# Nanobody design against a fibronectin type III domain

The nanobody covered a patch of β-strands, adjoining loops and a proline-rich tail on a fibronectin type III domain-containing protein from the Bacteroidota/Chlorobiota group.

Target sequence: MAFLAGCGGAGANGDEDGNGDRDGDEPTAPAAPSGLEGTSLDGAVELTWEAVEEAEEYDVYRDTESGVDASGEPLVEGRSETGYTDDSAENGTTYYYVVTAVGAEGNESDPSGEVEKTPFDEPPSRPE

Starting nanobody: EVQLVESGGGLVQAGGSLRLSCVASGIISSLSHGAWYRQPPGNERDWVATIAPFATRYADSVKGRFTVSRDNAKNTLYLQMNSLEPEDTATYYCWDYNEFIWGQGTLVTVSS

Folding the sequences together gives this model.
């Protein structure tokens, strides 16, 4: 049993040290957004949330199942405003949304509370 | 209780313009998420436009001719209607997505 040890395996490639470019002191993501609310519209869902002090932008995630995973591709990213209208939503389909805050260093928060909305094409009645 | 009151309807020649207003009033009033619908005589109600804090949306039949806007200080929605056509003849209704209420309607008649 021979070792290639030569230590060099240490060339385990301490590849670059990475990418903790902000791991100097205390890498802190912004707080998760709070106050996420949705309004069902005809063919759309309007989302609003409370501003997060240290956020530079926000990402919005959507799924048709509860438990939205904010680690995938967002529905929209880089929002500087505290709201978004999802006009790709289909009437009669139930969607779940969360929002994350993104800080100046690109650090992303945990997701907000989840909201469930179903857009619909007819407001409650004005019957003839 | 909240009430919506539309105004600005009337008789206008084809190619003309009108501006409709929808004023929300009451103890607690809000038109942050509102819409305009219209009902042509003898027909079903059709969506016209929606306004929300982060978007406006229009039915294809009115795009480029109608503009919805909002004055938050007055709790008022507006619908500017330009290049009116006879098929725009309808009773126009304001809808509040927050309170789930309709206004009473204002009649627009476009003559050829």
């Amino acid at each position: 049993m021979a070792f290639l040890a030569g230590c060099g395996g240490a060339g385990a490639n301490g590849d670059e040290d990475g990418n903790g470019d902000r791991d100097g002191d205390e890498p802190t993501a912004p707080a998760a957004p709070s106050g996420l609310e949705g309004t069902s519209l005809d063919g759309a869902v309007e989302l609003t949330w409370e501003a997060v002090e240290e956020a530079e932008e926000y990402d919005v995630y959507r799924d048709t199942e509860s438990g939205v995973d904010a680690s995938g591709e967002p529905l929209v990213e880089g929002r500087s405003e505290t709201g978004y209208t999802d006009d790709s939503a289909e009437n009669g389909t139930t969607y779940y949304y969360v929002v994350t805050a993104v800080g100046a260093e690109g650090n992303e928060s945990d997701p907000s509370g989840e909201v469930e909305k179903t857009p619909f094409d007819e407001p409650p009645s004005r019957p003839e | 209780e909240v009430q919506l009151v539309e105004s600005g309807g009337g008789l206008v020649q084809a190619g003309g313009s009108l501006r409709l207003s929808c004023v929300a009033s009451g103890i607690i009033s809000s038109l942050s998420h509102g819409a305009w619908y219209r009902q042509p005589p003898g027909n079903e109600r059709d969506w016209v436009a929606t306004i929300a804090p982060f978007a406006t949306r229009y039915a294809d039949s009115v795009k480029g001719r109608f503009t919805v806007s909002r004055d938050n200080a007055k709790n008022t929605l507006y619908l500017q209607m330009n290049s009116l056509e006879p098929e725009d003849t309808a009773t126009y209704y304001c809808w509040d997505y927050n309170e789930f209420i309709w206004g009473q309607g204002t009649l627009v008649t476009v003559s050829s």

All structures and binding effects described here were computed, and none was measured. Numbering runs sequentially along each chain, without an antibody scheme. A script made each mutant from the running best, initially the starting nanobody, and every mutation was in the binder.

## 1. Positions 57 and 97

The first mutant put phenylalanine in place of Arg57 (CDR2) and proline in place of Tyr97 (CDR3). Both originals hydrogen-bonded to the target's Asp42 backbone; the arginine also touched target Gly43 and Ala44, and the tyrosine target Leu41. The pair underperformed in silico. No reliable binding mode emerged, perhaps because neither new side chain could donate a hydrogen bond.

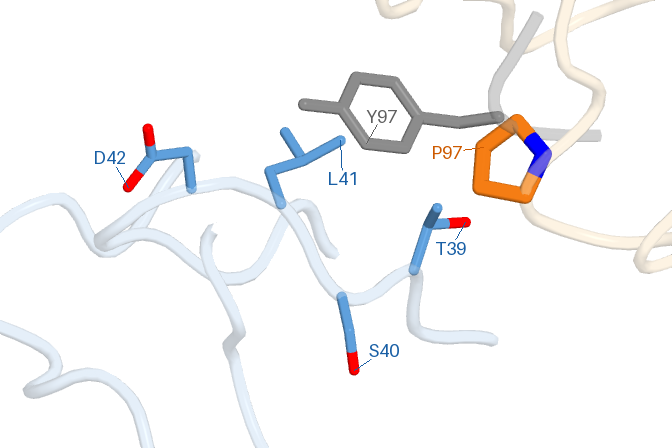
Proline (orange) in place of Tyr97 (gray), with target Thr39, Ser40, Leu41 and Asp42 in blue. Only one of the repeated predictions is pictured each time, with dashes for its possible hydrogen bonds; the discussion ignores those that don't recur across predictions.

## 2. Position 55

Arginine went in place of Ala55, a CDR2 residue resting on target Thr85. The predicted effect was negative. The nanobody's placement became uncertain, suggesting little room for a long, charged side chain.

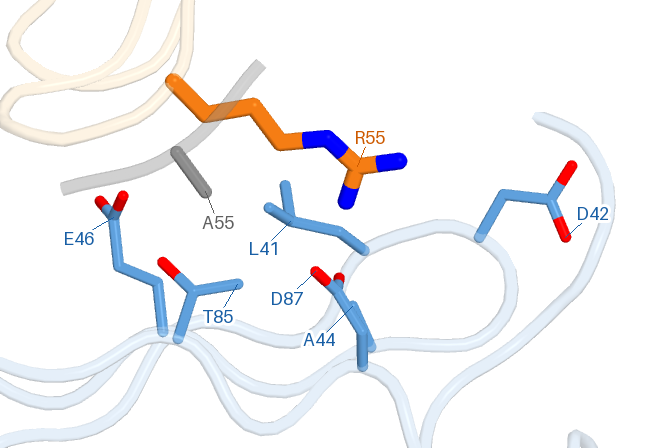
Arginine in place of Ala55, with target Glu46, Thr85 and Asp87.

## 3. Position 54

Histidine was tried in place of Phe54 (CDR2), which made a backbone hydrogen bond to target Glu46 and lay against target Glu46, Thr48 and Glu81 through Tyr84. The calculation disfavored it. The complex was poorly defined; a smaller, more polar ring probably covered this patch less well.

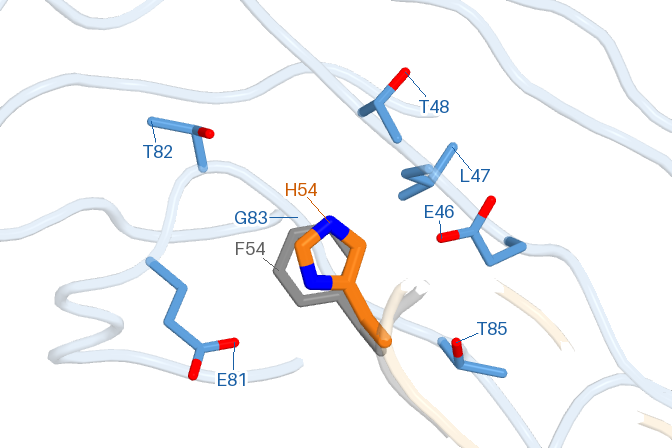
Histidine in place of Phe54, with target Glu46, Thr48 and Gly83.

## 4. Position 53

This mutant had leucine in place of Pro53, a CDR2 residue touching target Glu46. It outperformed the start in silico and became the running best. Leu53 kept the contact and added a backbone hydrogen bond to that glutamate, plausibly because leucine has the amide hydrogen that proline lacks. Binder His33 also gained a hydrogen bond to the glutamate, while binder Phe54 lost target Glu81 and Thr82.

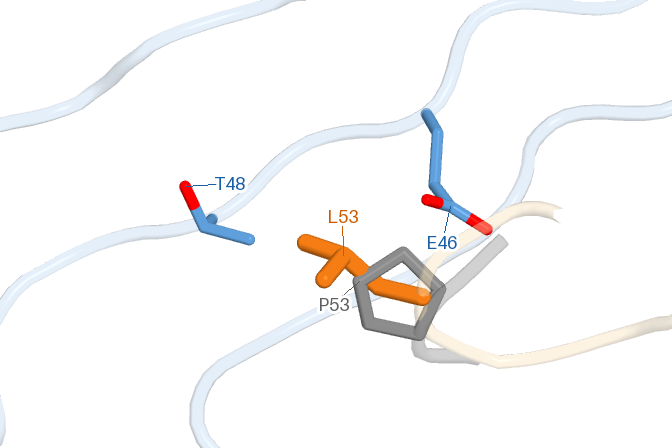
Leucine in place of Pro53, with target Glu46 and Thr48.

## 5. Position 52

Asparagine went in place of Ala52 (CDR2), which only grazed target Leu41 and Glu46. The mutation was expected to reduce affinity greatly. With no dependable model of the complex, crowding beside the glutamate remained only a possible cause.

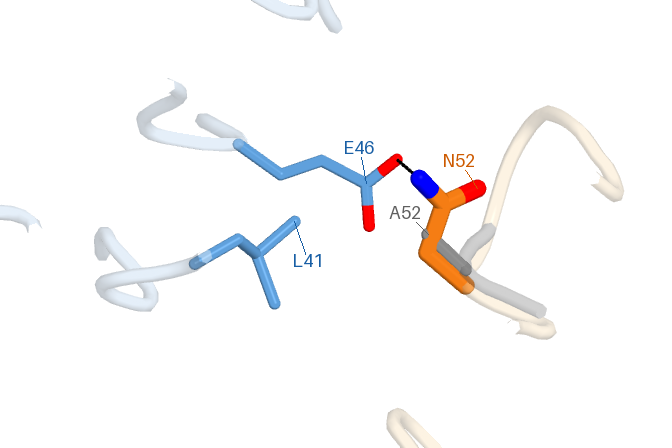
Asparagine in place of Ala52, with target Leu41 and Glu46.

## 6. Position 97

Isoleucine was put in place of Tyr97, which now leaned on target Leu41 and Phe120. This mutant was far inferior by the score. It found no settled orientation, suggesting that a branched aliphatic group could not replace the ring's reach and flat face.

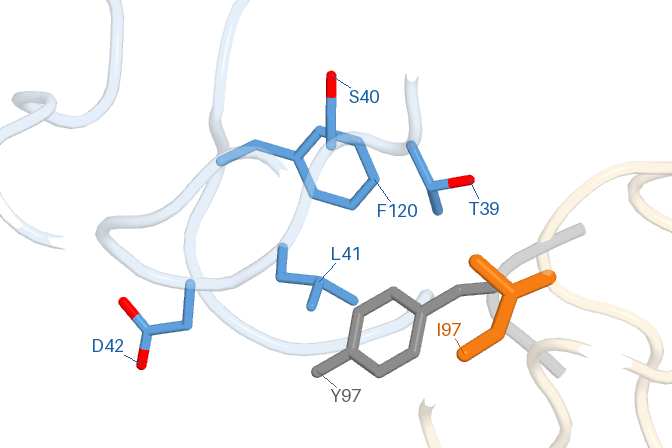
Isoleucine in place of Tyr97, with target Leu41, Asp42 and Phe120.

## 7. Position 55

Glycine went in place of Ala55, by now just brushing target Glu46. The mutant underperformed in silico. Glycine brushed the same residue, and the binder's framework Tyr37 and Trp47 gained contacts with target Asp42, so the contacts did not explain the result. Extra loop flexibility may have been the cost.

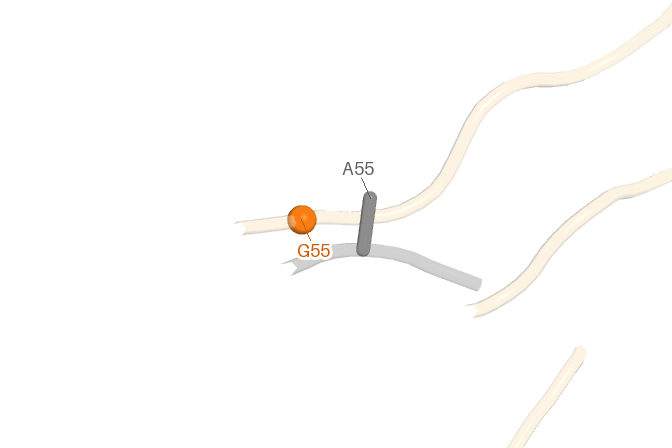
Glycine in place of Ala55, with no target residue near enough to draw.

## 8. Positions 52 and 53

Glycines were put in place of Ala52, which skimmed target Leu41 and Glu46, and Leu53, which touched and hydrogen-bonded to that glutamate. Their joint predicted effect was negative. The backbone bond survived, but the leucine's packing disappeared. That loss or a looser CDR2 may have outweighed new hydrogen bonds to target Asp42.

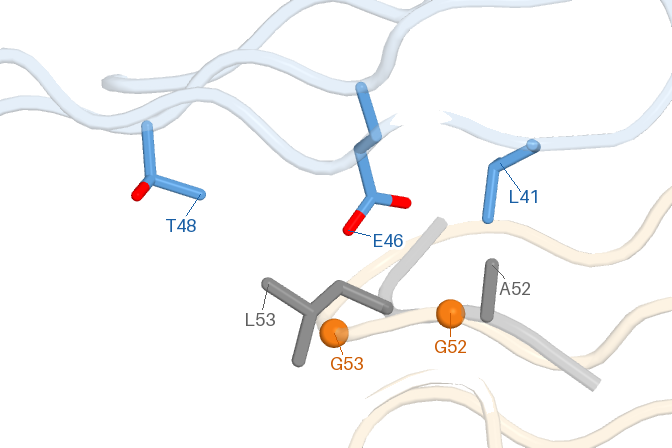
Glycines in place of Ala52 and Leu53, with target Leu41, Glu46 and Thr48.

## 9. Position 54

Serine was tried in place of Phe54, then covering target Glu46, Thr48, Gly83 and Tyr84. It was strongly disfavored by the calculation. No convincing complex formed, probably because so small a side chain left this broad patch bare.

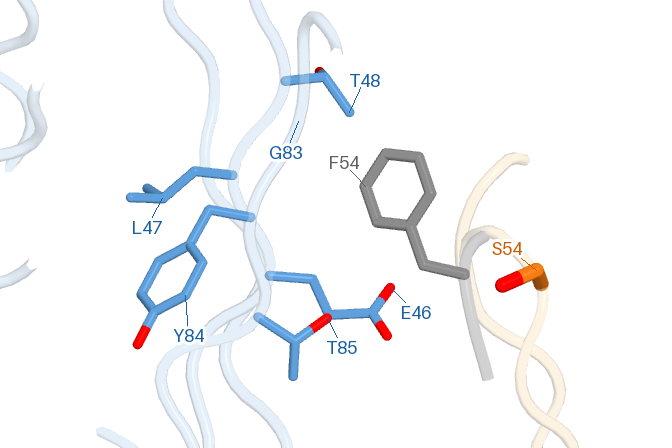
Serine in place of Phe54, with target Glu46, Thr48, Gly83 and Tyr84.

## 10. Position 97

This mutant carried arginine in place of Tyr97, the ring against target Leu41 and Phe120. A large reduction in affinity was expected. The binding geometry was uncertain; despite nearby acidic residues, a charge apparently suited these hydrophobic partners poorly.

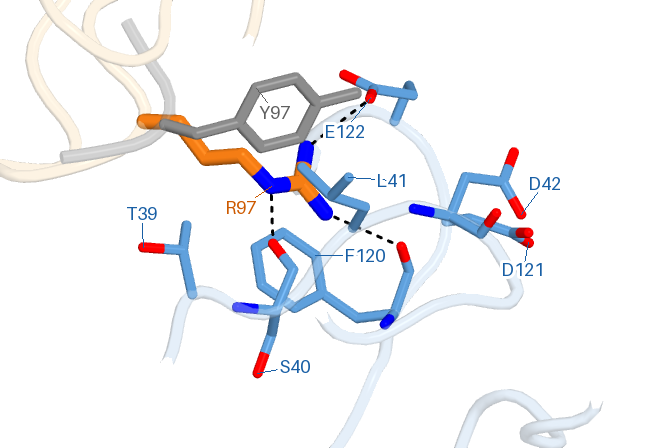
Arginine in place of Tyr97, with target Leu41, Asp42, Phe120 and Glu122.

## 11. Positions 53 and 100

Phenylalanine went in place of Leu53, which contacted target Glu46, and glycine in place of Phe100 (CDR3), which contacted target Phe120 and Pro124. The combination was inferior by the score. Phe53 kept the backbone bond but packed against target Thr48, while Gly100 made no lasting contact. Either change could have been responsible.

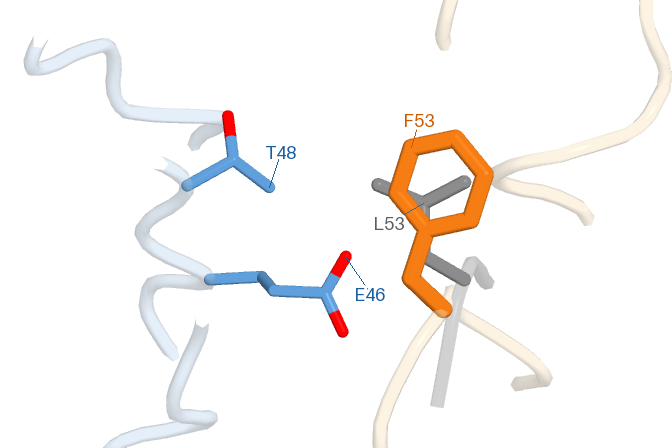
Phenylalanine in place of Leu53, with target Glu46 and Thr48.

## 12. Position 33

Asparagine was put in place of His33 (CDR1), which touched target Thr39, Leu41 and Glu46 and hydrogen-bonded to the last. The predicted effect was strongly negative. The nanobody could not be placed reliably, and asparagine may have been too short to span those partners.

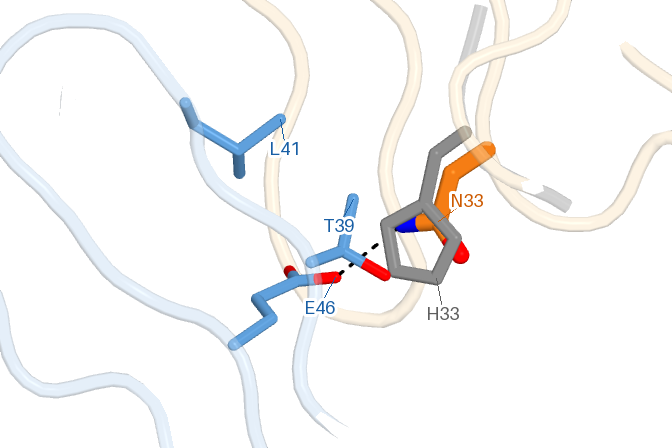
Asparagine in place of His33, with target Thr39, Leu41 and Glu46.

## 13. Positions 33 and 98

Arginine in place of His33, a hydrogen-bond partner of target Glu46, came with aspartate in place of Asn98 (CDR3), which grazed target Thr39. The calculation favored this mutant, and both mutations were carried forward. Arg33 formed a salt bridge with target Glu46 and touched target Thr39, which Asp98 still only grazed. Binder Tyr37 and Trp47 engaged target Asp42, while some tail contacts lapsed. The salt bridge was a plausible cause, though neither mutation was tested alone.

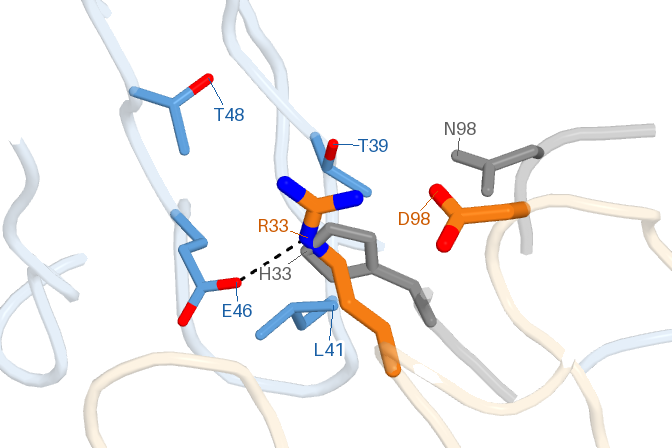
Arginine in place of His33 and aspartate in place of Asn98, with target Thr39 and Glu46.

## 14. Position 57

Asparagine went in place of Arg57, which hydrogen-bonded to the target's Asp42 backbone and touched target Ala44 and Asp87. The predicted effect was about neutral, and the running best stayed. Asn57 scarcely reached target Asp87, but binder Trp102 regained a hydrogen bond to the target's Pro124 backbone, possibly compensating.

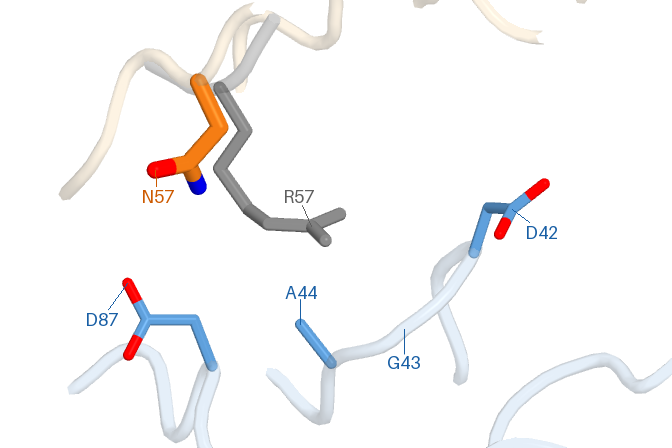
Asparagine in place of Arg57, with target Asp42, Ala44 and Asp87.

## 15. Position 53

Phenylalanine was tried alone in place of Leu53, still seated against target Glu46. It underperformed badly in silico. Phe53 retained that contact and the backbone bond, and also reached target Glu37 and Thr48. Minor losses elsewhere hardly explained the drop, although the bulky ring may have strained the fit.

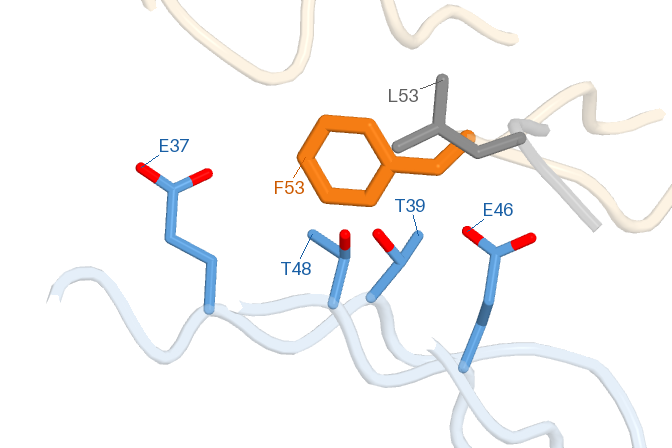
Phenylalanine in place of Leu53, with target Glu37, Glu46 and Thr48.

## 16. Positions 33 and 54

Aspartate went in place of Arg33, salt-bridged to target Glu46, and leucine in place of Phe54, spread over target Glu46, Thr48 and Glu81 through Gly83. Together they were expected to reduce affinity sharply. No trustworthy arrangement was found. Charge repulsion and the missing ring were both plausible causes.

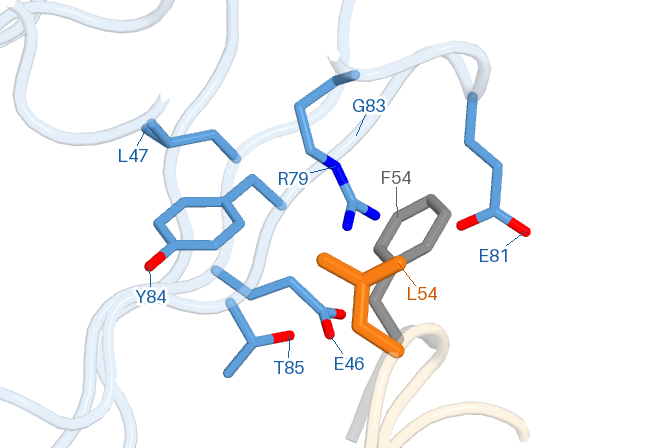
Leucine in place of Phe54, overlaid on the earlier pose, with target Glu46, Glu81 and Gly83.

## 17. Position 97

Lysine was put in place of Tyr97, which touched target Leu41 and Phe120 and hydrogen-bonded to the target's Asp42 backbone. The calculation heavily disfavored it. As with the other replacements here, the complex was ill defined, pointing to a need for the aromatic ring.

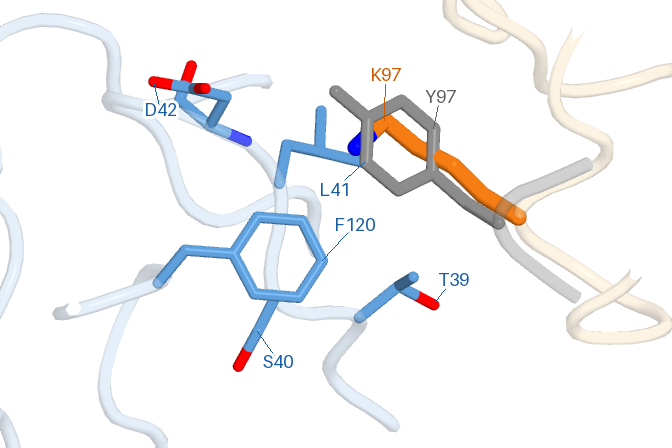
Lysine in place of Tyr97, overlaid on the earlier pose, with target Leu41, Asp42 and Phe120.

## 18. Position 100

Tyrosine went in place of Phe100, which by then had no persistent target contact. The mutant was superior by the score and became the running best. Tyr100 rested on target Pro124, and binder Tyr97 added packing against target Asp42. Aromatic rings often stack well on proline, and the hydroxyl may have suited a partly exposed position.

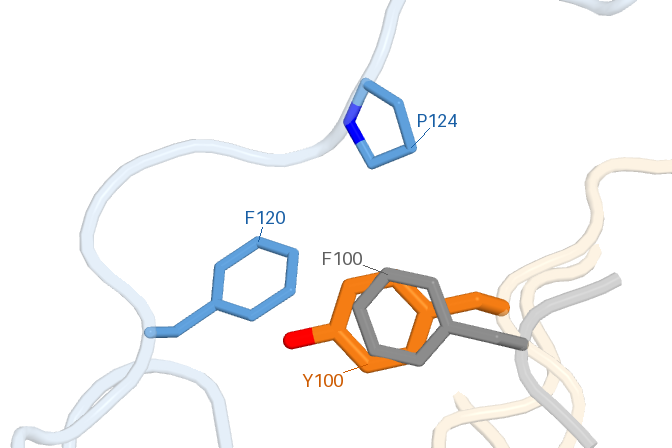
Tyrosine in place of Phe100, with target Phe120 and Pro124.

## What the predictions favored

The best design overall carried arginine in place of His33, leucine in place of Pro53, aspartate in place of Asn98 and tyrosine in place of Phe100. It far outperformed the start in silico, with a confidently predicted interface.

Final nanobody: EVQLVESGGGLVQAGGSLRLSCVASGIISSLSRGAWYRQPPGNERDWVATIALFATRYADSVKGRFTVSRDNAKNTLYLQMNSLEPEDTATYYCWDYDEYIWGQGTLVTVSS

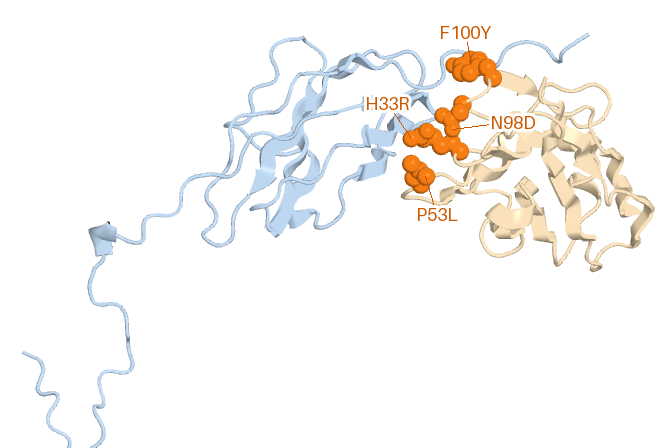
The final complex, with the target pale blue, the binder pale orange and its mutated side chains as orange spheres.

The predictions favored a binder built around target Glu46, with a salt bridge from binder Arg33 and backbone hydrogen bonds from binder positions 53 and 54. Leucine did best at 53, phenylalanine at 54, and alanine at 52 and 55, while position 57 tolerated asparagine.

Aromatic residues carried most of the remaining modelled interface. Binder Tyr97 spanned target Leu41, Asp42 and Phe120, and binder Tyr37 and Trp47 met the same aspartate. Binder Tyr93, Trp95, Tyr100 and Trp102 lined the proline-rich tail.

In the binder, the calculations argued against short polar residues at 33, smaller or polar ones at 54, non-aromatic ones at 97, phenylalanine at 53, larger polar side chains at 52 or 55, and added glycines in CDR2.